Student: How does this nanobody sit on its target, the ribonuclease P protein component from a Bacteroidales bacterium?

Target: MDLSYPKSVRLHLRKDLEDLFTGENVFYNSLFKVYYRKTEDIGYSRFAVTVPKKNFKRAVHRNLLKRRVKESIRLNRSFLPEGRNFDFLLVYRVNEINNYAQIEAMVRNVFKCSKLLEK

Starting nanobody: QVQLQESGGGLVQAGGSLRLSCAASGRTLSTYPIGWFRQAPGKEREFVAAIGSISGSTNYADSVKGRFTISRDNAKNTVYLQMNSLKPEDTAVYYCAAPDYDRYDFESGYWGQGTQVTVSS

Folding the sequences together gives this model.
Amino acid sequence: MDLSYPKSVRLHLRKDLEDLFTGENVFYNSLFKVYYRKTEDIGYSRFAVTVPKKNFKRAVHRNLLKRRVKESIRLNRSFLPEGRNFDFLLVYRVNEINNYAQIEAMVRNVFKCSKLLEK
Amino acid sequence: QVQLQESGGGLVQAGGSLRLSCAASGRTLSTYPIGWFRQAPGKEREFVAAIGSISGSTNYADSVKGRFTISRDNAKNTVYLQMNSLKPEDTAVYYCAAPDYDRYDFESGYWGQGTQVTVSS
């Protein structure tokens, strides 16, 4: 398992982000709003992480939270359903700075969500 | 910031057609995805259709698929909602919206004032 978080697994093109959040595939947990779509033919999942400026005015807080979420993704991608790849946009939806353990638990929850097993 | 204005609403008989327009003042719509939403009296606002800015991808609520078509004319800085085969249950105030890219949703974005569509049986 490659545990790195290379630039190629980052979802950053504006058109891809638009397609995600204007589409029909969304679910929530206590920390995240998650837009997703099933992908074909690239062999890996891609991720975008955002922490709204409206919830966190200081960049140091937003960057801390982004780093925790991205590290959680890097270490837990193996929990994604076997044989399936997705584009994900994770929006940190709360106003609180949660610690790494809290964030990691909710990232695992995202990857285990039953919606990722639907057709 | 963008200010949106809907037009084209009115009274129409069931089975008829209307075309709604969403126009921006002072800013181009070519860089915004646009969504149409509607709200019937006593109900929550619901998604109708959306069109992407770059890809041109479209999405529709199940209740309108096959009857409504969203389109964009960048030369006129306008997004349209063509509504065919209208039913009384389509009666609502229709809103266009541009999203908030900070929270990645339409709810926190920019909304027009709405245009009334009434479908009589």

Tutor: The structures and binding outcomes here are all computer predictions, not measurements. Numbering runs sequentially along each chain. The binder's CDR1 and CDR2 lie against the target helix spanning Arg14 to Thr22. CDR3 covers target Phe21, the neighboring strands and the loop from Pro52 to Asn55.

Student: With that as the reference, what about arginine in place of binder Ser55 and phenylalanine in place of Pro99?

Tutor: Predicted affinity decreases sharply. Ser55 hydrogen-bonds to target Asp19 and Pro99 rests on target Phe21. The variant has no reliable pose, so neither swap can be singled out.

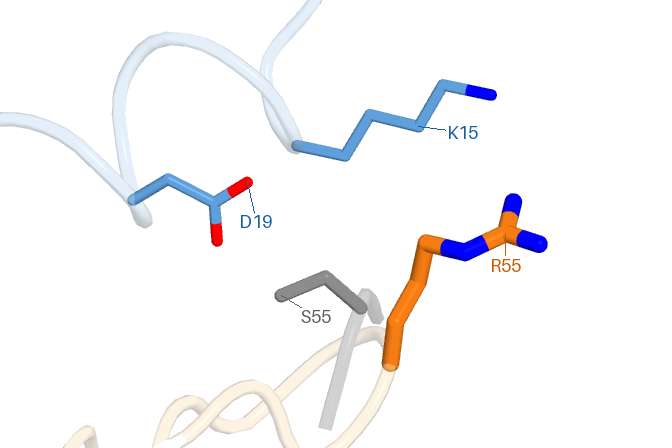
Arginine in place of Ser55 by target Lys15 and Asp19, with the old side chain gray, the new orange and target residues blue. Dashes in these pictures mark polar contacts in a single prediction; a bond that most other predictions lack is treated as absent in the text.

Student: Leucine in place of Pro99, with valine in place of Tyr104?

Tutor: The calculation strongly disfavors the pair, and the pose is uncertain. Tyr104 lies across target Leu17, Phe21, Thr50 and Leu89. Valine may underfill that largely hydrophobic patch, and losing proline may loosen CDR3.

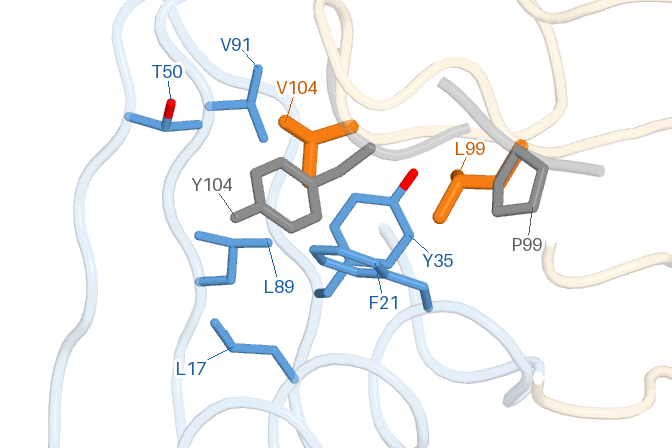
Leucine in place of Pro99 and valine in place of Tyr104, by target Phe21 and Leu89.

Student: Threonine in place of Asp102?

Tutor: It scores far below the reference. Asp102 hydrogen-bonds to the backbone of target Lys53 and Lys54, whereas threonine only grazes target Thr50. Binder Asp100 also loses its salt bridge to Lys54, suggesting that Asp102's carboxylate anchors this stretch.

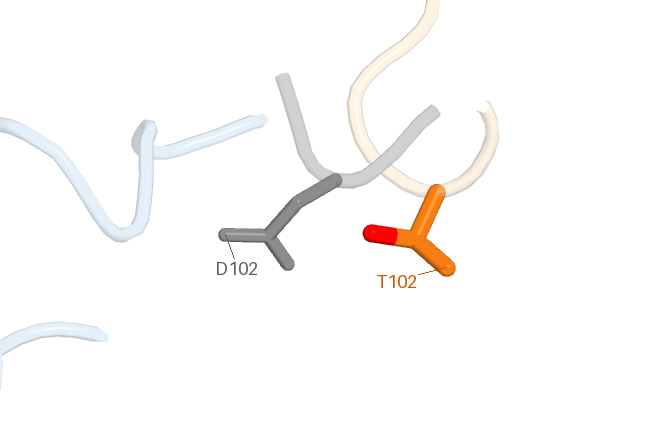
Threonine in place of Asp102, with the old binder laid onto the new pose.

Student: Valine in place of Ile54 and glycine in place of Ser55?

Tutor: They are predicted to be tolerated, scoring about level, and the reference stays. Packing on the target helix thins and Ser55's bond to target Asp19 goes. A new hydrogen bond from binder Ser57 to target Lys15 may compensate.

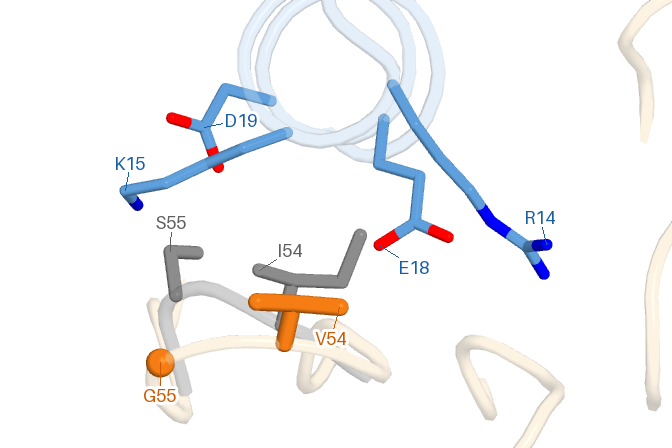
Valine in place of Ile54 and glycine in place of Ser55, by target Lys15, Glu18 and Asp19.

Student: Tyrosine in place of Pro33?

Tutor: That is predicted to be very damaging, with no dependable pose. This CDR1 proline sits against target Glu18 and Thr22, probably with too little room for an aromatic ring.

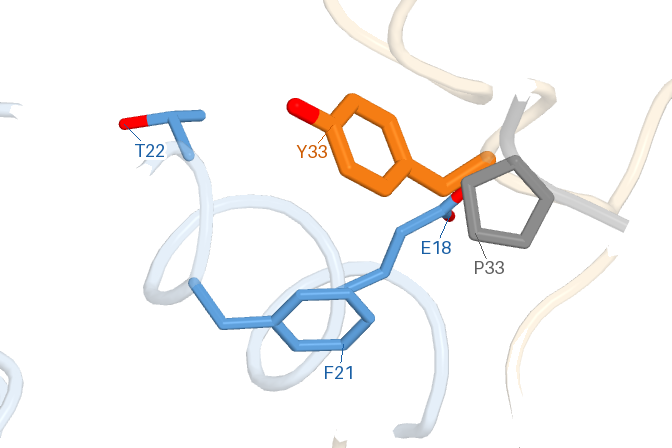
Tyrosine in place of Pro33, by target Glu18, Phe21 and Thr22.

Student: Leucine in place of Pro33, with glutamate in place of Asp100?

Tutor: This is computed to be unfavorable. Leucine keeps proline's contacts and reaches target Phe21, but glutamate, despite its matching charge, loses the salt bridge to target Lys54. Either swap could be responsible.

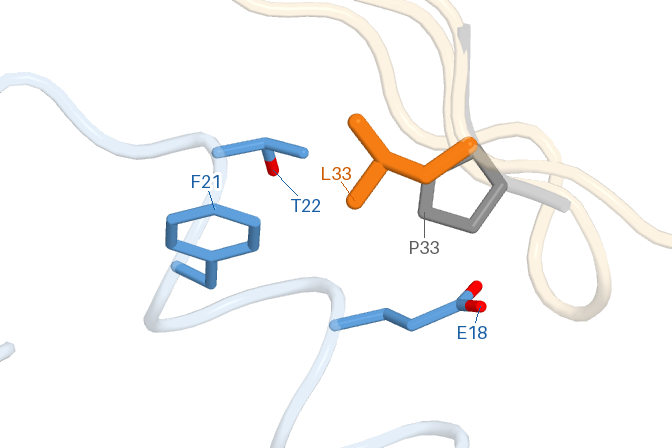
Leucine in place of Pro33, by target Glu18, Phe21 and Thr22.

Student: Glutamine in place of Asp102 and asparagine in place of Tyr104?

Tutor: Predicted affinity decreases greatly, and no convincing pose emerges. Plausibly two holds weaken together: the carboxylate on the target loop's backbone and the ring on the hydrophobic patch.

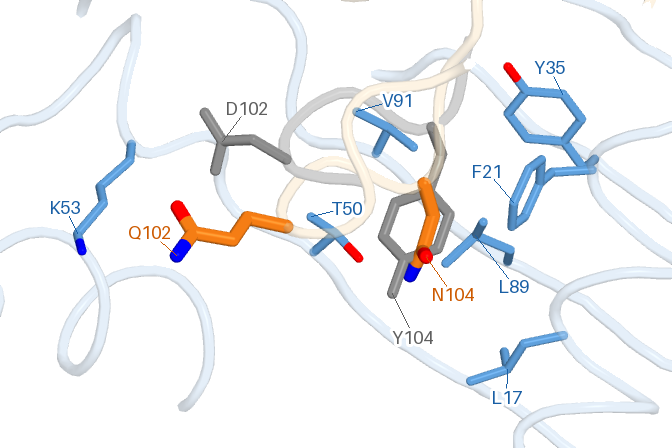
Glutamine in place of Asp102 and asparagine in place of Tyr104, by target Phe21, Lys53 and Leu89.

Student: Tryptophan in place of Tyr101 and serine in place of Arg103?

Tutor: The variant scores below the reference. Tryptophan leans on target Arg14 and Glu18, giving up tyrosine's hydrogen bond to Glu18 and contact with Phe21. Serine still meets the target loop but lacks arginine's bonds to target Lys33 and Asn55. The Asp100 salt bridge goes too.

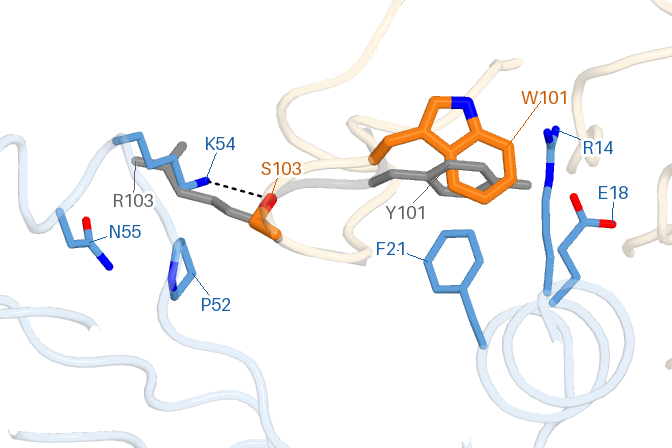
Tryptophan in place of Tyr101 and serine in place of Arg103, by target Glu18, Phe21 and Asn55.

Student: Phenylalanine in place of Tyr32 and isoleucine in place of Ser57?

Tutor: The calculation favors this pair, which becomes the reference. Isoleucine trades serine's hydrogen bond to target Asp19 for packing against Asp19 and Thr22, while binder Asn59 gains contacts with target Gly23 and Glu24. Phe32 only brushes the helix, so CDR2 packing is a plausible cause, though not an isolated one.

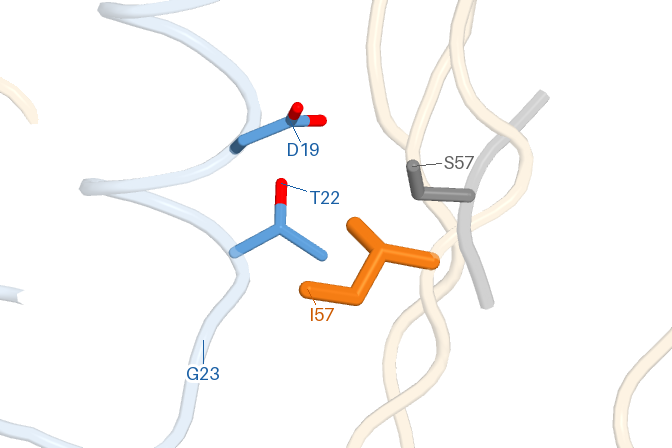
Isoleucine in place of Ser57, by target Asp19, Thr22 and Gly23.

Student: Leucine in place of Phe106?

Tutor: It is computed to be highly unfavorable, leaving the pose unresolved. In the reference, Phe106 lies against target Phe21. Leucine is also hydrophobic, so the ring's size or flatness probably matters.

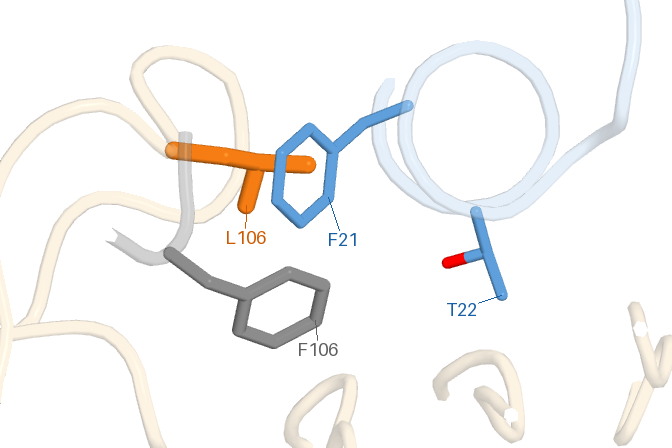
Leucine in place of Phe106, laid onto the earlier pose by target Phe21 and Thr22.

Student: Threonine in place of Asp100?

Tutor: Predicted affinity decreases steeply, with no trustworthy pose. Neutral threonine cannot form the salt bridge to target Lys54. Since glutamate also loses that bridge, both charge and reach seem to count.

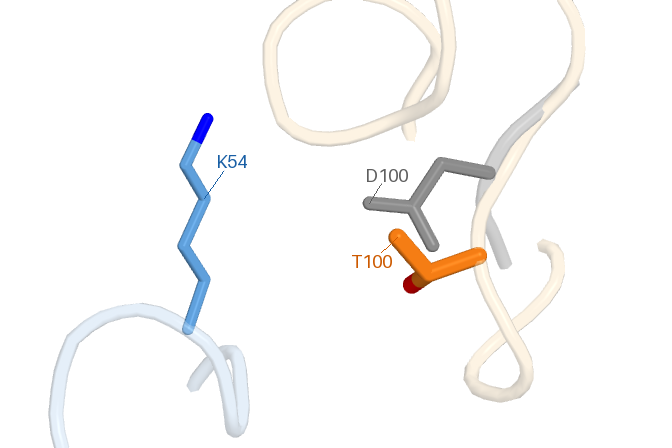
Threonine in place of Asp100, by target Lys54.

Student: Serine in place of Gly52 and glutamate in place of Asp105?

Tutor: These are predicted to be advantageous, and both join the reference. Glycine scarcely reaches target Thr22, while serine packs there and hydrogen-bonds to target Asp19. Glutamate preserves the salt bridge to target Lys33. Serine's new bond may help, but the credit cannot be divided.

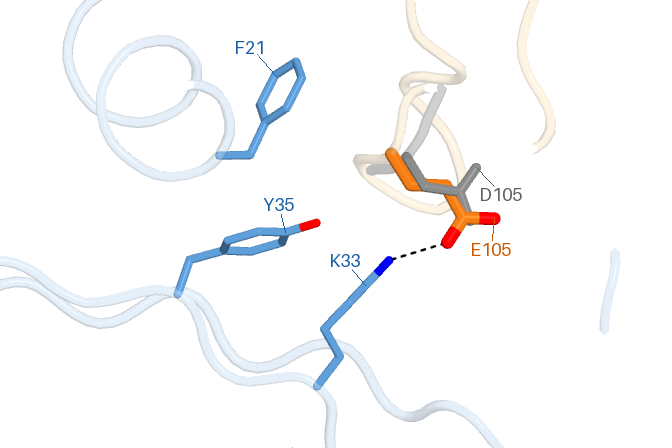
Glutamate in place of Asp105, by target Phe21, Lys33 and Tyr35.

Student: Glycine in place of Arg103 and aspartate in place of Glu105?

Tutor: The calculation disfavors them. Aspartate keeps the bridge to target Lys33 and adds contacts with Tyr35 and Val91. Glycine, however, gives up arginine's hold on target Pro52, Lys54 and Asn55, and binder Asp100 loses its bridge. Those losses may outweigh the gains.

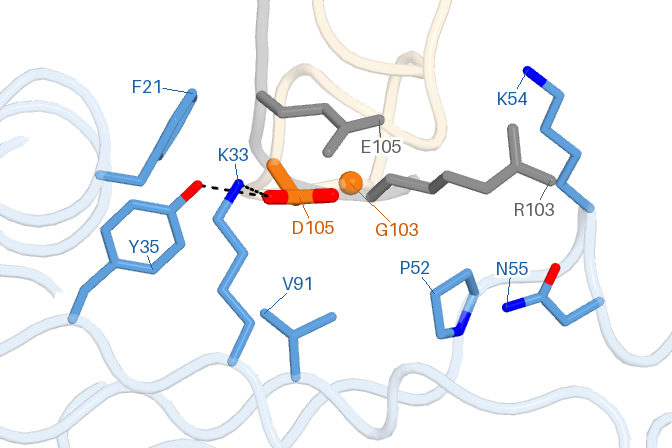
Glycine in place of Arg103 and aspartate in place of Glu105, by target Lys33, Tyr35 and Lys54.

Student: Isoleucine in place of Asn59 and arginine in place of Tyr101?

Tutor: This scores far below the reference. Isoleucine cannot make asparagine's side-chain hydrogen bonds, and the links to the backbone of target Thr22 and Gly23 disappear. Arginine pairs with target Glu18 but leaves Phe21 and approaches target Arg14, which may repel it.

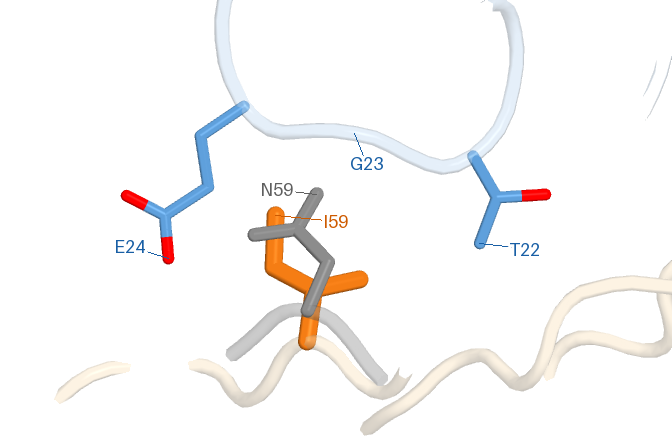
Isoleucine in place of Asn59, by target Thr22, Gly23 and Glu24.

Student: Tyrosine in place of Ser52?

Tutor: The swap is predicted to be severely damaging. Tyrosine touches target Glu18 and Thr22 but loses serine's bond to Asp19, and binder Ser55 and Ile57 let go of Asp19 too. Its bulk probably displaces CDR2.

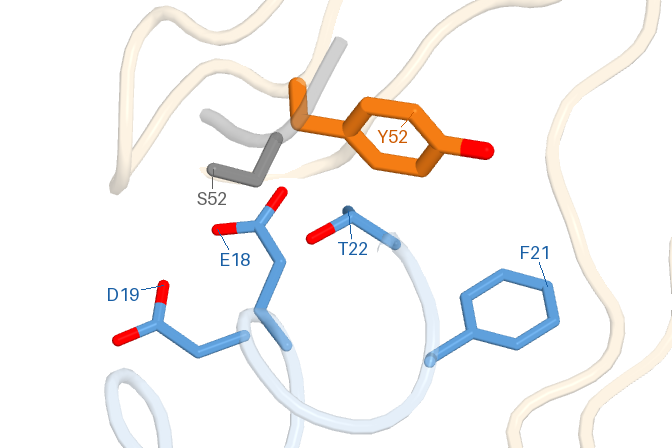
Tyrosine in place of Ser52, by target Glu18, Asp19 and Thr22.

Student: Methionine in place of Tyr101?

Tutor: Predicted affinity increases, making this the reference. Methionine keeps the contact with target Phe21 and drops those with Glu18. Meanwhile binder Ser52 gains packing on Glu18, and Asp100 on target Lys54. A flexible, nonpolar chain may let the loops settle more closely.

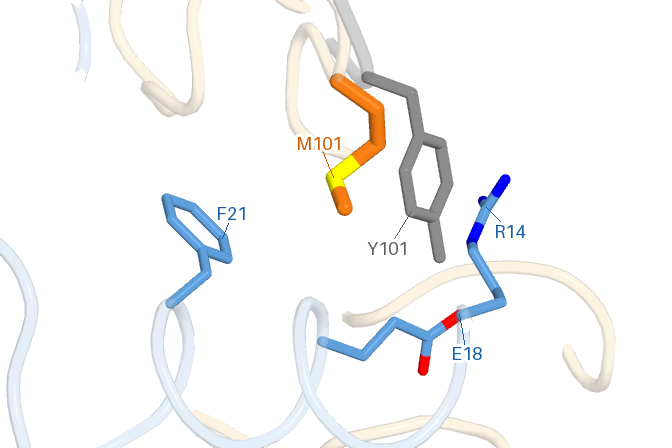
Methionine in place of Tyr101, by target Arg14, Glu18 and Phe21.

Student: Tyrosine in place of Ile54 and valine in place of Tyr104?

Tutor: They are computed to be unfavorable. Tyr54 adds contact with target Glu18. Val104 retains the backbone bonds to target Lys33 and Tyr35 but no longer reaches Thr50 or Leu89, which may explain the decline.

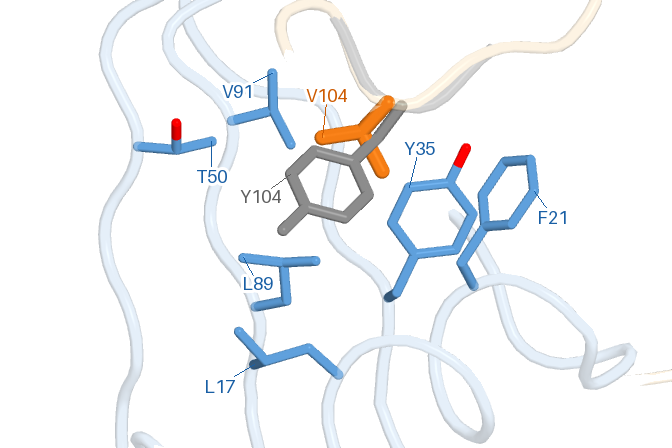
Valine in place of Tyr104, by target Phe21, Tyr35, Thr50 and Leu89.

Student: Which design is best overall?

Tutor: The one carrying Phe32, Ser52, Ile57, Met101 and Glu105. It scores far above the start and has a confidently predicted interface.

Its sequence: QVQLQESGGGLVQAGGSLRLSCAASGRTLSTFPIGWFRQAPGKEREFVAAISSISGITNYADSVKGRFTISRDNAKNTVYLQMNSLKPEDTAVYYCAAPDMDRYEFESGYWGQGTQVTVSS

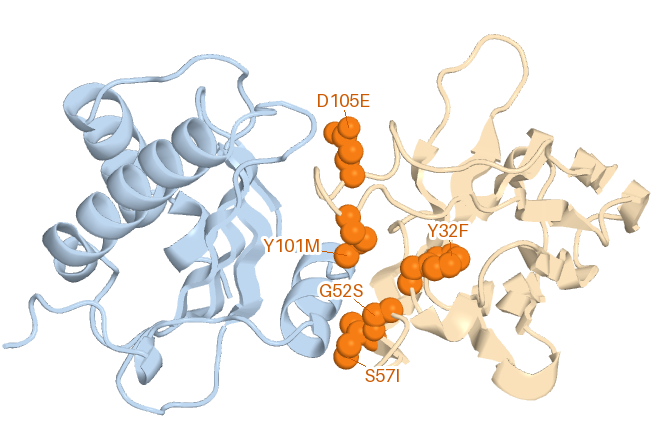
The final complex, with the target pale blue, the binder pale orange and the changed side chains as orange spheres.

Student: What does this target want from a binder?

Tutor: The predictions favor a hydrophobic CDR3 cluster around target Phe21: Pro99, flexible Met101, and aromatic rings at 104 and 106. They also favor aspartates at binder positions 100 and 102 for the target's lysine-bearing loop, Arg103 alongside them, and an acid at 105 for target Lys33. Along the helix and the loop after it, they prefer compact Pro33, small polar Ser52, nonpolar Ile57 and hydrogen-bonding Asn59, while binder positions 54 and 55 tolerate smaller residues.

They disfavor bulky rings at binder positions 33 and 52, removing the charge at 100 or 102, and shrinking the aromatics at 104 or 106. The preferences at 57, 59, 99, 103, 104 and 105 rest on paired swaps and contacts, so they are less certain.